Variants of an antibody Fv against a DUF35 domain-containing protein

The target is a DUF35 domain-containing protein from Erysipelotrichaceae.

Target sequence: MKRYTKNNHPVQKCHATVIGTSEQSYTPVPGYEPSRPLYEIQFETPDGPISFEVSRFAFPLLESGMKGELVWQGPDIISFEPWIQ

Starting Fv, numbered sequentially along each chain: VH: QVQLVQSGAEVKKPGSSVKVSCKASGGRFIYYFFHWVRQAPGQGLEWIGRIAPLNGGTNYNQKFKGRATITADKSTSTAYMELSSLRSEDTAVYYCARMNVINPSYSIYWGQGTLVTVSS VL: QIQLTQSPSSLSASVGDRVTITCSASSSVSYLYWYQQKPGKAPKAWIYYGSNLYSGVPSRFSGSGSGTDYTLTISSLQPEDFATYYCQQSDSLPYTFGGGTKVEIK

Co-folded model of the target and the binder:
């Protein structure tokens, strides 16, 4: 699903589960440096899976199976508050 | 709107300690890193350390070798930096800065700075 | 630790000029930031990840580069762009800043 501009979307929240994490780098042309890694987290929500780019600082904090409150607006994740066990 | 308000200027003697506060408003305190950065008069910026208030995790610049202590109080949304064994070269403006942990496109906001003067 | 060397340390230019500032890292970095600081004020976050402008930064500013060499460019210098610009890396601890580039308007 392509991301949309933030201005046209309400702030949404739901309970979600982290179900996938990925770190991707591309080497666009032979002999060029790889691009900076893209960190993505996939969440399971009541309305199905949704994915967001996250910062490098958040990526190691988010592991599959974590449950919590997901808040987002259009294409942009705002927060994910894990339930403290 | 995000606002970081720091405590007032301090004049200290060598060998003493200073504790600077940084009160945050306009967002959830626990979802940010709070960095401390200093700037000596007429000089550049130097990173001291940071705290993640969610779990209390800290990282320090080794240059400060246990002289710096960074803490956070979730109930008052306030970050603190304490620097001990002060020397004249610690005279600087000390800044706190708030970084969104989850989404890099959100800006980094800075407090107004706190001048700490160390003189005998 | 990763050292960042900015060039030039200062420059003077006229309104409307194209200004280019460089930041060279002692090893490859991916998470390079730029800050604008005016005298007596706190720094303001300007560019993240080498090329992304924060909200509210005028479109005459751009960032480019990768690896060890990054640039900040002002396509048409304005009087309000008088400031010192710092680069900063978040790739490895301790986080470090460049020495700054002071931009003066003639």
């Amino acid at each position: 699903m392509k991301r949309y501009t933030k201005n046209n979307h309400p702030v949404q929240k739901c309970h979600a589960t982290v179900i996938g994490t990925s770190e991707q780098s591309y080497t666009p042309v032979p002999g060029y440096e790889p691009s900076r890694p893209l960190y993505e987290i996939q969440f399971e929500t009541p309305d199905g899976p949704i994915s967001f780019e996250v910062s490098r600082f958040a990526f190691p904090l988010l592991e599959s199976g974590m449950k919590g409150e997901l808040v987002w607006q259009g294409p942009d994740i705002i927060s994910f508050e894990p339930w403290i066990q | 709107q995000v606002q970081l308000v720091q405590s007032g200027a301090e004049v200290k003697k060598p060998g003493s300690s200073v504790k600077v506060s940084c009160k945050a408003s306009g967002g959830r305190f626990i979802y940010y890193f709070f960095h401390w950065v200093r700037q000596a008069p007429g000089q550049g910026l130097e990173w001291i350390g940071r705290i993640a208030p969610l779990n209390g995790g800290t990282n320090y610049n080794q240059k400060f070798k246990g002289r710096a202590t960074i803490t956070a109080d979730k109930s008052t949304s306030t970050a603190y930096m304490e620097l001990s064994s002060l020397r004249s070269e610690d005279t600087a403006v000390y800044y706190c800065a708030r970084m969104n942990v989850i989404n890099p496109s959100y800006s980094i906001y800075w407090g107004q700075g706190t001048l700490v003067t160390v003189s005998s | 630790q990763i050292q960042l060397t900015q060039s030039p340390s200062s420059l003077s230019a006229s309104v409307g000029d194209r200004v280019t500032i460089t930041c060279s890292a002692s090893s490859s970095v991916s998470y390079l930031y730029w800050y604008q600081q005016k005298p007596g004020k706190a720094p303001k976050a300007w560019i993240y990840y080498g090329s992304n402008l924060y909200s509210g930064v005028p479109s005459r500013f751009s960032g480019s580069g990768s690896g060890t060499d990054y640039t900040l460019t002002i396509s048409s210098l304005q009087p309000e762009d008088f400031a010192t610009y710092y680069c900063q890396q978040s790739d490895s601890l301790p986080y470090t800043f460049g020495g700054g580039t002071k931009v003066e308007i003639k």

All structures and binding outcomes described here are computed predictions, and none has been measured.

The variant combining VH Ile102 to Glu with VL Tyr49 to Arg shows poorer predicted binding than the starting design. Both mutations put a charge in place of an uncharged side chain, in CDR-H3 and CDR-L2 respectively. Neither Fv can be placed reliably on the target, so no contact explains the decline. The starting sequence remains the working design.

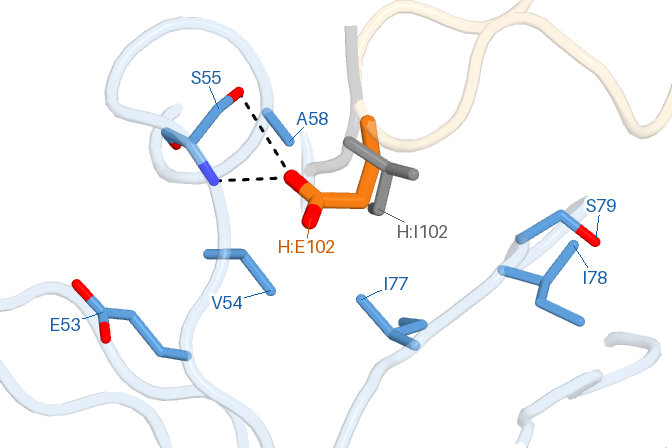
VH Ile102 to Glu, with the old side chain in gray, the new one in orange and target residues, including Val54, Ser55, Ala58 and Ile77, in blue. Dashes in these pictures mark polar contacts in a single prediction; the description keeps to bonds found in a majority of the models.

It would seem that VH Tyr31 to Glu with VL Tyr31 to Leu leaves predicted affinity for the target lower. The first CDR of each chain loses an aromatic ring, but the binding mode is still uncertain and the cause cannot be traced. Neither mutation is kept.

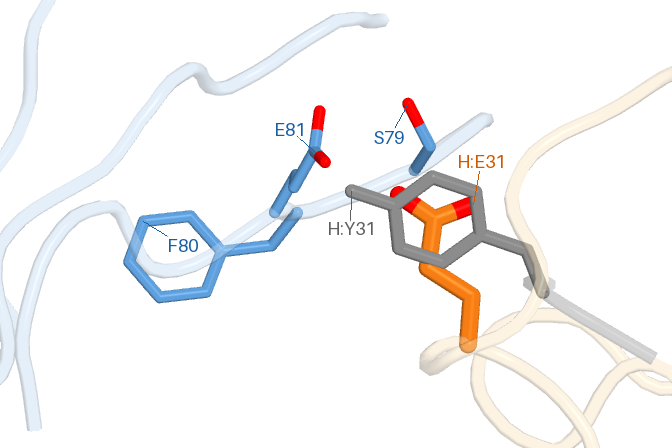
VH Tyr31 to Glu, shown with target Ser79, Phe80 and Glu81.

Per the model, VH Ile102 to Leu with VL Ser30 to Pro probably leaves recognition of the target much as it was. Leucine preserves the size and hydrophobicity of isoleucine, while proline restricts the CDR-L1 backbone. The Fv still has no well-defined position on the target, and the working design is unchanged.

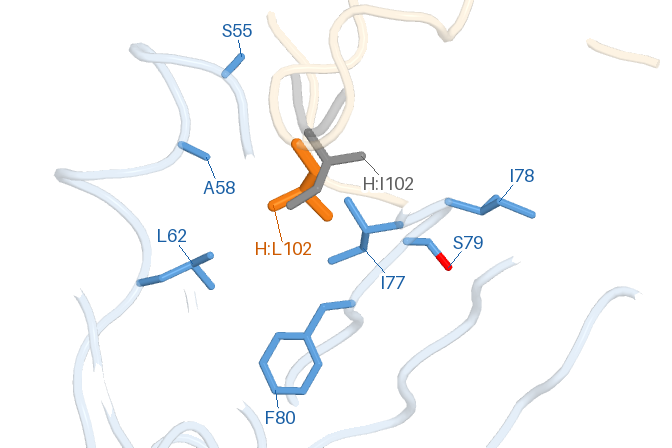
VH Ile102 to Leu, shown with target Ala58, Leu62, Ile77 and Phe80.

With the working design as the baseline, VH Pro104 to Glu with VL Tyr33 to Phe greatly raises predicted affinity. A defined complex now emerges, in which VH Glu104 of CDR-H3 forms a salt bridge with target Arg56 and rests against target Phe57. VL Phe33 of CDR-L1 only grazes target Arg56. The charge pairing is a plausible source of the gain, and removing proline may also free the loop to fit the surface, although the two mutations are not tested separately. Both enter the working design.

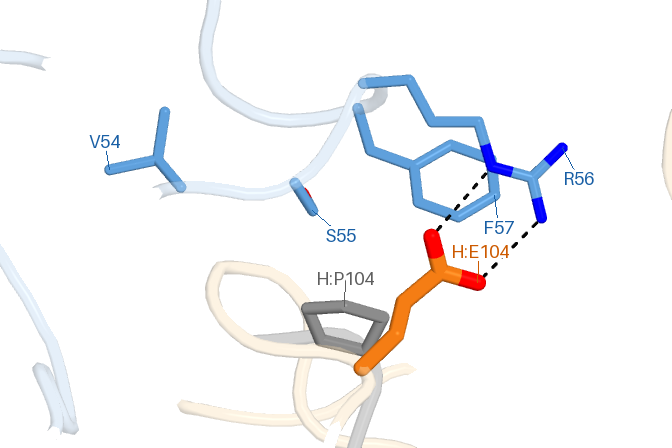
VH Pro104 to Glu, shown with target Val54, Ser55, Arg56 and Phe57.

For the variant with VH Ile30 to Val and VH Asn103 to Pro, the computed affinity declines sharply. In the working design, VH Ile30 of CDR-H1 makes only glancing contact with target Glu81, whereas VH Asn103 of CDR-H3 lies against target Ile77 and hydrogen bonds to its backbone. The variant can no longer be placed with confidence. Proline has no side-chain amide to make that bond and also constrains the loop, so it is the likelier cause. Both mutations are discarded.

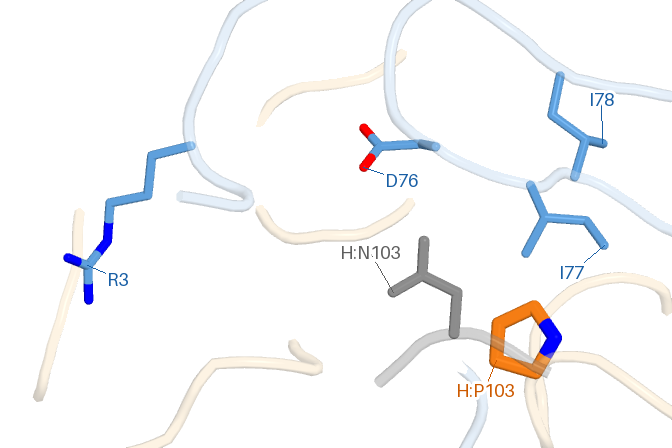
VH Asn103 to Pro, shown with target Asp76, Ile77 and Ile78.

The variant pairing VH Asn103 to Val with VH Glu104 to Leu shows much poorer predicted binding. VH Val103 touches target Ile78 but lacks the hydrogen bond to target Ile77. VH Leu104 lies against target Glu53 and Val54, and the salt bridge to target Arg56 is gone. The Fv shifts, breaking the hydrogen bonds from VH Asn100 and Ile102 to the backbone of target Ile78 and Ser55, respectively. New packing, including VH Val101 against target Phe57 and Ala58, apparently cannot replace the polar contacts that position the loop. The working design stays as it is.

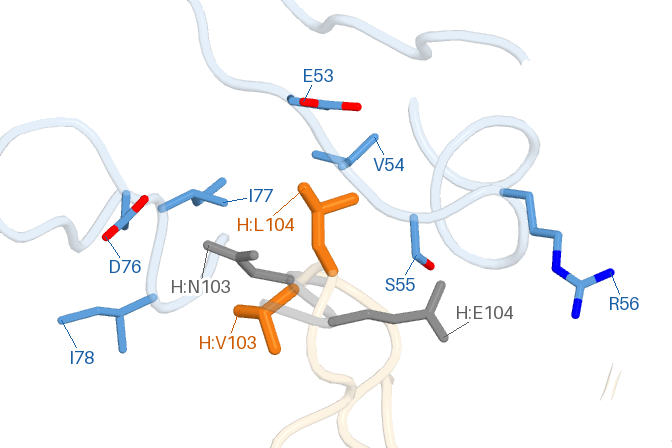
VH Asn103 to Val and VH Glu104 to Leu, shown with target Glu53, Val54, Arg56, Ile77 and Ile78.

It would seem that VH Ile102 to Val with VL Asp91 to Asn leaves modelled affinity about where it was. Like isoleucine, the smaller valine contacts target Val54, Ala58, Ile77 and Ser79 and keeps the main-chain hydrogen bond with target Ser55. VL residue 91, in CDR-L3, only brushes target Arg56 in either form, which may be why its charge seems to matter little. Neither mutation is adopted.

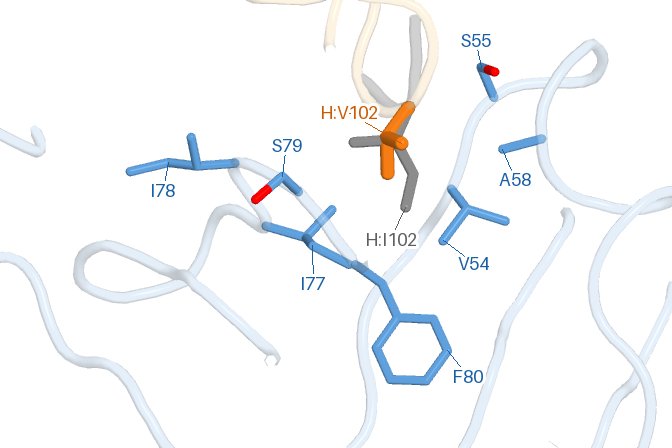
VH Ile102 to Val, shown with target Val54, Ser55, Ala58, Ile77 and Ser79.

Per the model, VH Tyr31 to Thr with VH Ile102 to Phe probably enhances recognition of the target. VH Thr31 stays against target Ser79 but loses the hydrogen bond that tyrosine made to it. VH Phe102 retains the main-chain bond with target Ser55 and the packing with Ala58 and Ser79, while exchanging target Val54 and Ile77 for Phe80. Elsewhere, VH Ile30 settles against target Glu81, and VH Asn103 and Tyr106 lose their packing with target Ile77 and Asp76, respectively. The larger ring may suit this hydrophobic patch by reaching an aromatic partner, though its effect cannot be separated from that of the threonine. Both mutations are carried forward.

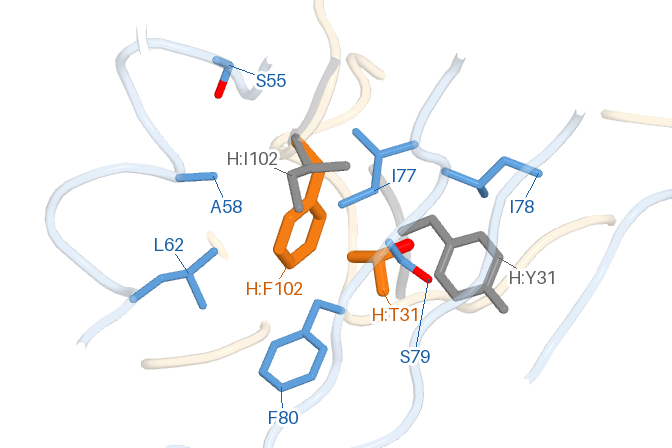
VH Tyr31 to Thr and VH Ile102 to Phe, shown with target Ser55, Ala58, Ser79 and Phe80.

Relative to the working design, VH Val101 to Leu with VH Asn103 to Pro greatly lowers predicted affinity. VH Pro103 loses the hydrogen bond to target Ile77 and only skims target Val54 and Ser55. As the Fv moves, the main-chain pairing with target Ser55 passes from VH Phe102 to VH Leu101. VH Phe102 also leaves target Phe80 for Ile77, and VH Asn100 loses its bond to target Ile78. New contacts, including a salt bridge from VH Arg28 to target Glu69, do not compensate. The earlier replacements of VH Asn103 suggest that its loss is again responsible, and the variant is set aside.

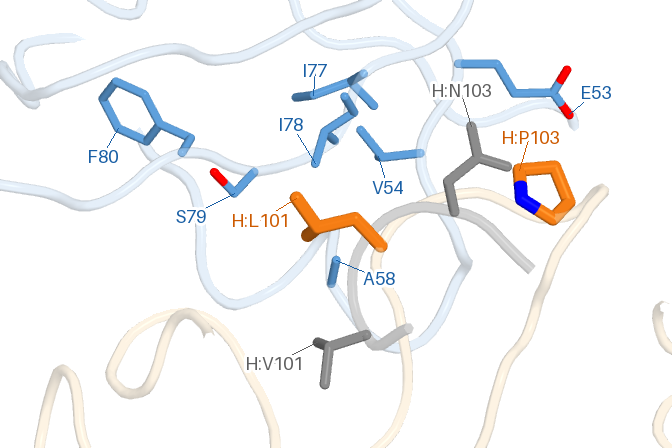
VH Val101 to Leu and VH Asn103 to Pro, shown with target Val54, Ala58, Ile77 and Ile78.

For the variant with VH Ala52 to Leu and VH Val101 to Leu, the computed affinity improves. VH Val101 offered only a hydrogen bond from its backbone to target Ser55. Leucine keeps this bond and extends to target Phe57, Ala58 and Leu61, while neighboring VH Phe102 gains contact with target Leu62 and Ile77. In CDR-H2, VH Leu52 just reaches target Leu61, where alanine had no consistent contact. Fuller coverage of this hydrophobic surface probably underlies the gain, which also suggests that proline caused the preceding decline. Both leucines join the working design.

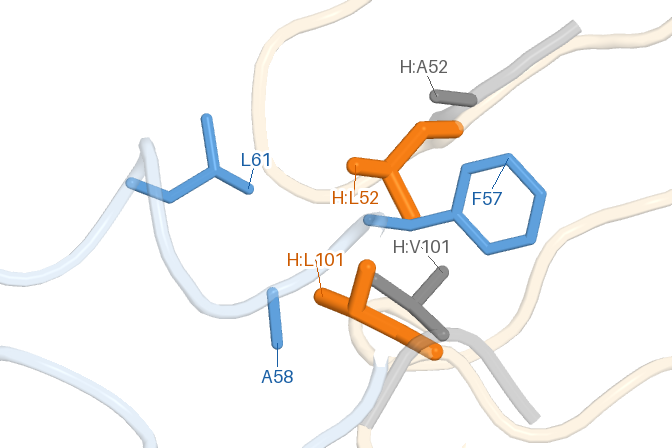
VH Ala52 to Leu and VH Val101 to Leu, shown with target Phe57, Ala58 and Leu61.

The variant carrying VH Tyr106 to Glu and VL Leu93 to Phe shows essentially unchanged predicted binding. VH Tyr106 of CDR-H3 hydrogen bonds to target Lys6 and lies against both Lys6 and Ile78. Glutamate merely grazes target Ile78 and forms no salt bridge with the lysine. New packing of VH Thr31 with target Glu81 and of VH Arg50 with target Phe57 may offset the loss. VL residue 93 makes no lasting contact in either form. The mutations are not retained.

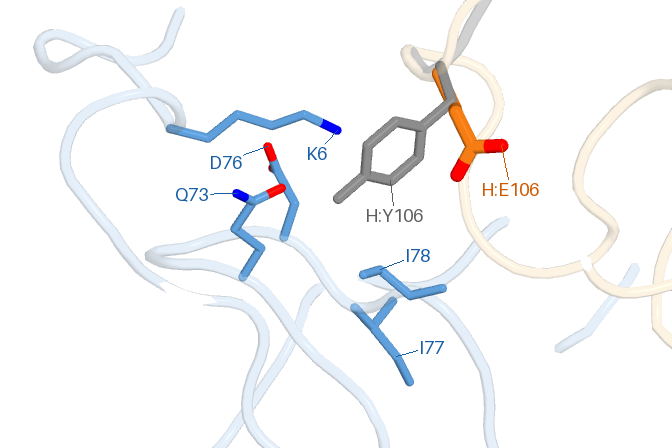
VH Tyr106 to Glu, shown with target Lys6, Asp76 and Ile78.

It would seem that VH Met99 to Gln with VH Ser105 to Ala leaves predicted affinity about level. The packing of VH Met99 against target Phe57 dwindles to a light touch with glutamine, and alanine loses the marginal contact of VH Ser105 with target Lys6. These CDR-H3 contacts appear to contribute little, perhaps because other side chains also cover target Phe57. The working design is unchanged.

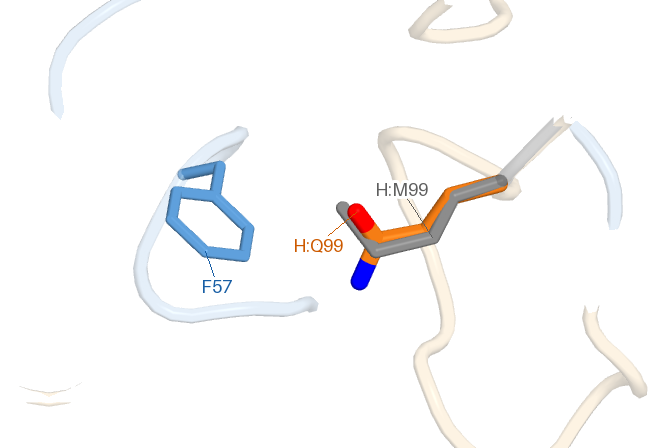
VH Met99 to Gln, shown with target Phe57.

Per the model, VH Phe33 to Lys with VH Arg50 to Lys probably leaves recognition of the target intact. In CDR-H1, VH Lys33 lies against target Phe57 as phenylalanine did, presumably through the aliphatic part of its side chain. VH residue 50, in CDR-H2, remains at the fringe of the same ring. VH Met99 loses its packing with target Phe57, and VH Leu101 with target Leu61, at no evident net cost. Neither lysine is kept.

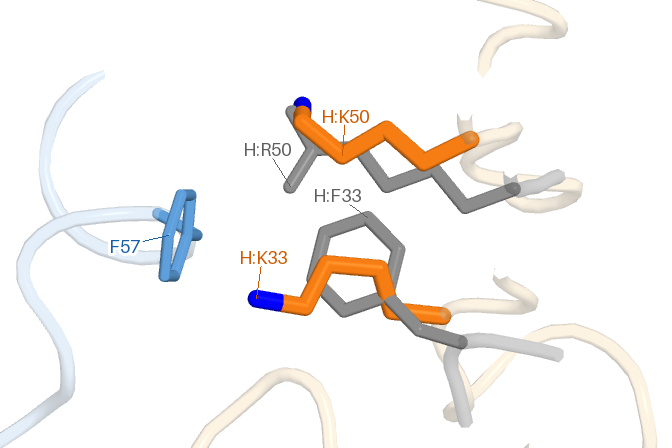
VH Phe33 to Lys and VH Arg50 to Lys, shown with target Phe57.

With the working design as the baseline, VH Leu101 to His with VL Ser30 to Tyr sharply lowers predicted affinity. VH His101 keeps the contacts with target Ser55, Phe57 and Ala58 and adds a hydrogen bond to the Phe57 backbone, but it no longer reaches target Leu61. VL Tyr30 still lies against target Arg36 but lacks the hydrogen bond made by the serine backbone, and VL Tyr49 loses its packing with that arginine. The decline could reflect a polar ring on a hydrophobic patch, a looser hold on target Arg36, or both. The variant is dropped.

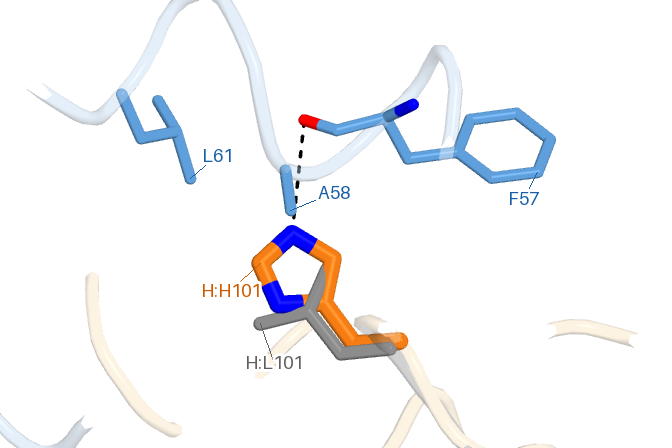
VH Leu101 to His, shown with target Phe57, Ala58 and Leu61.

For the variant with VH Leu101 to Trp and VL Tyr49 to Asp, the computed affinity declines steeply. VH Trp101 preserves the contacts of leucine and adds a hydrogen bond to the backbone of target Phe57. VL Asp49 stays against target Arg36 and gains a salt bridge with it, while VH Thr31 picks up target Glu81. These contacts do not explain the result. The bulk of tryptophan or the cost of shielding aspartate from water might contribute, but both ideas are conjecture. Neither mutation is carried forward.

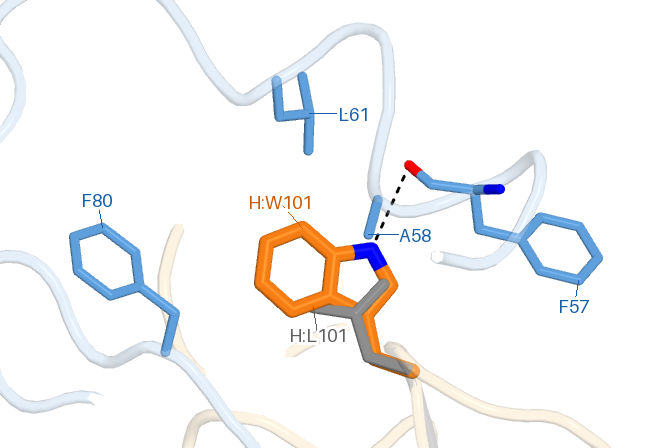
VH Leu101 to Trp, shown with target Phe57, Ala58, Leu61 and Phe80.

The best design of the series carries VH Tyr31 to Thr, Ala52 to Leu, Val101 to Leu, Ile102 to Phe and Pro104 to Glu, together with VL Tyr33 to Phe. It is predicted to bind far better than the starting Fv, and its interface is modelled with confidence.

Final Fv: VH: QVQLVQSGAEVKKPGSSVKVSCKASGGRFITYFFHWVRQAPGQGLEWIGRILPLNGGTNYNQKFKGRATITADKSTSTAYMELSSLRSEDTAVYYCARMNLFNESYSIYWGQGTLVTVSS VL: QIQLTQSPSSLSASVGDRVTITCSASSSVSYLFWYQQKPGKAPKAWIYYGSNLYSGVPSRFSGSGSGTDYTLTISSLQPEDFATYYCQQSDSLPYTFGGGTKVEIK

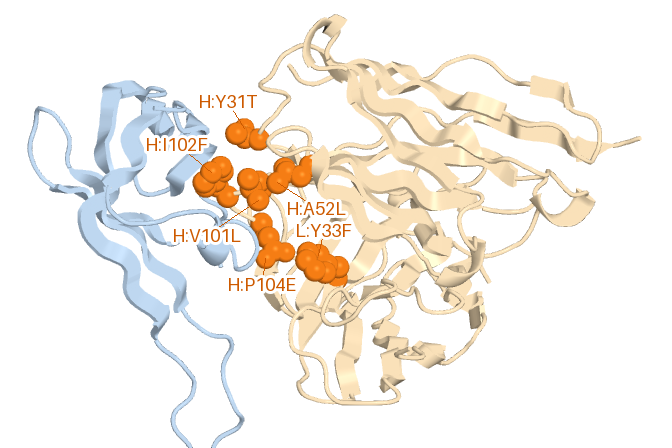
The whole final complex, with the target in pale blue, the Fv in pale orange and the side chains that differ from the starting design as orange spheres.

The predictions favor an interface carried by VH residues 100 to 104 of CDR-H3, combining hydrophobic packing with well-placed polar contacts. Leucine suits VH 101, against target Phe57, Ala58 and Leu61. Phenylalanine suits VH 102, where it reaches target Leu62, Ile77 and Phe80 while its main chain pairs with target Ser55. On either side, VH Asn100 and Asn103 supply amides that bond to the backbone of target Ile78 and Ile77, and VH Glu104 supplies an acidic partner for target Arg56. Around this core, VH Arg28 pairs with target Glu69 and Glu81, and VL Ser30, Tyr31 and Tyr49 lie against target Arg36. VH 33, 50, 99, 105 and 106 and VL 91 and 93 tolerate the substitutions tried.

Because every variant carries paired mutations, preferences at single positions remain inferences. The predictions argue most consistently against replacing VH Asn103. They also disfavor variants with histidine or tryptophan at VH 101, glutamate at VH 102, leucine at VH 104, tyrosine at VL 30 or a charged residue at VL 49. An added hydrogen bond or salt bridge does not by itself ensure better predicted binding to this target.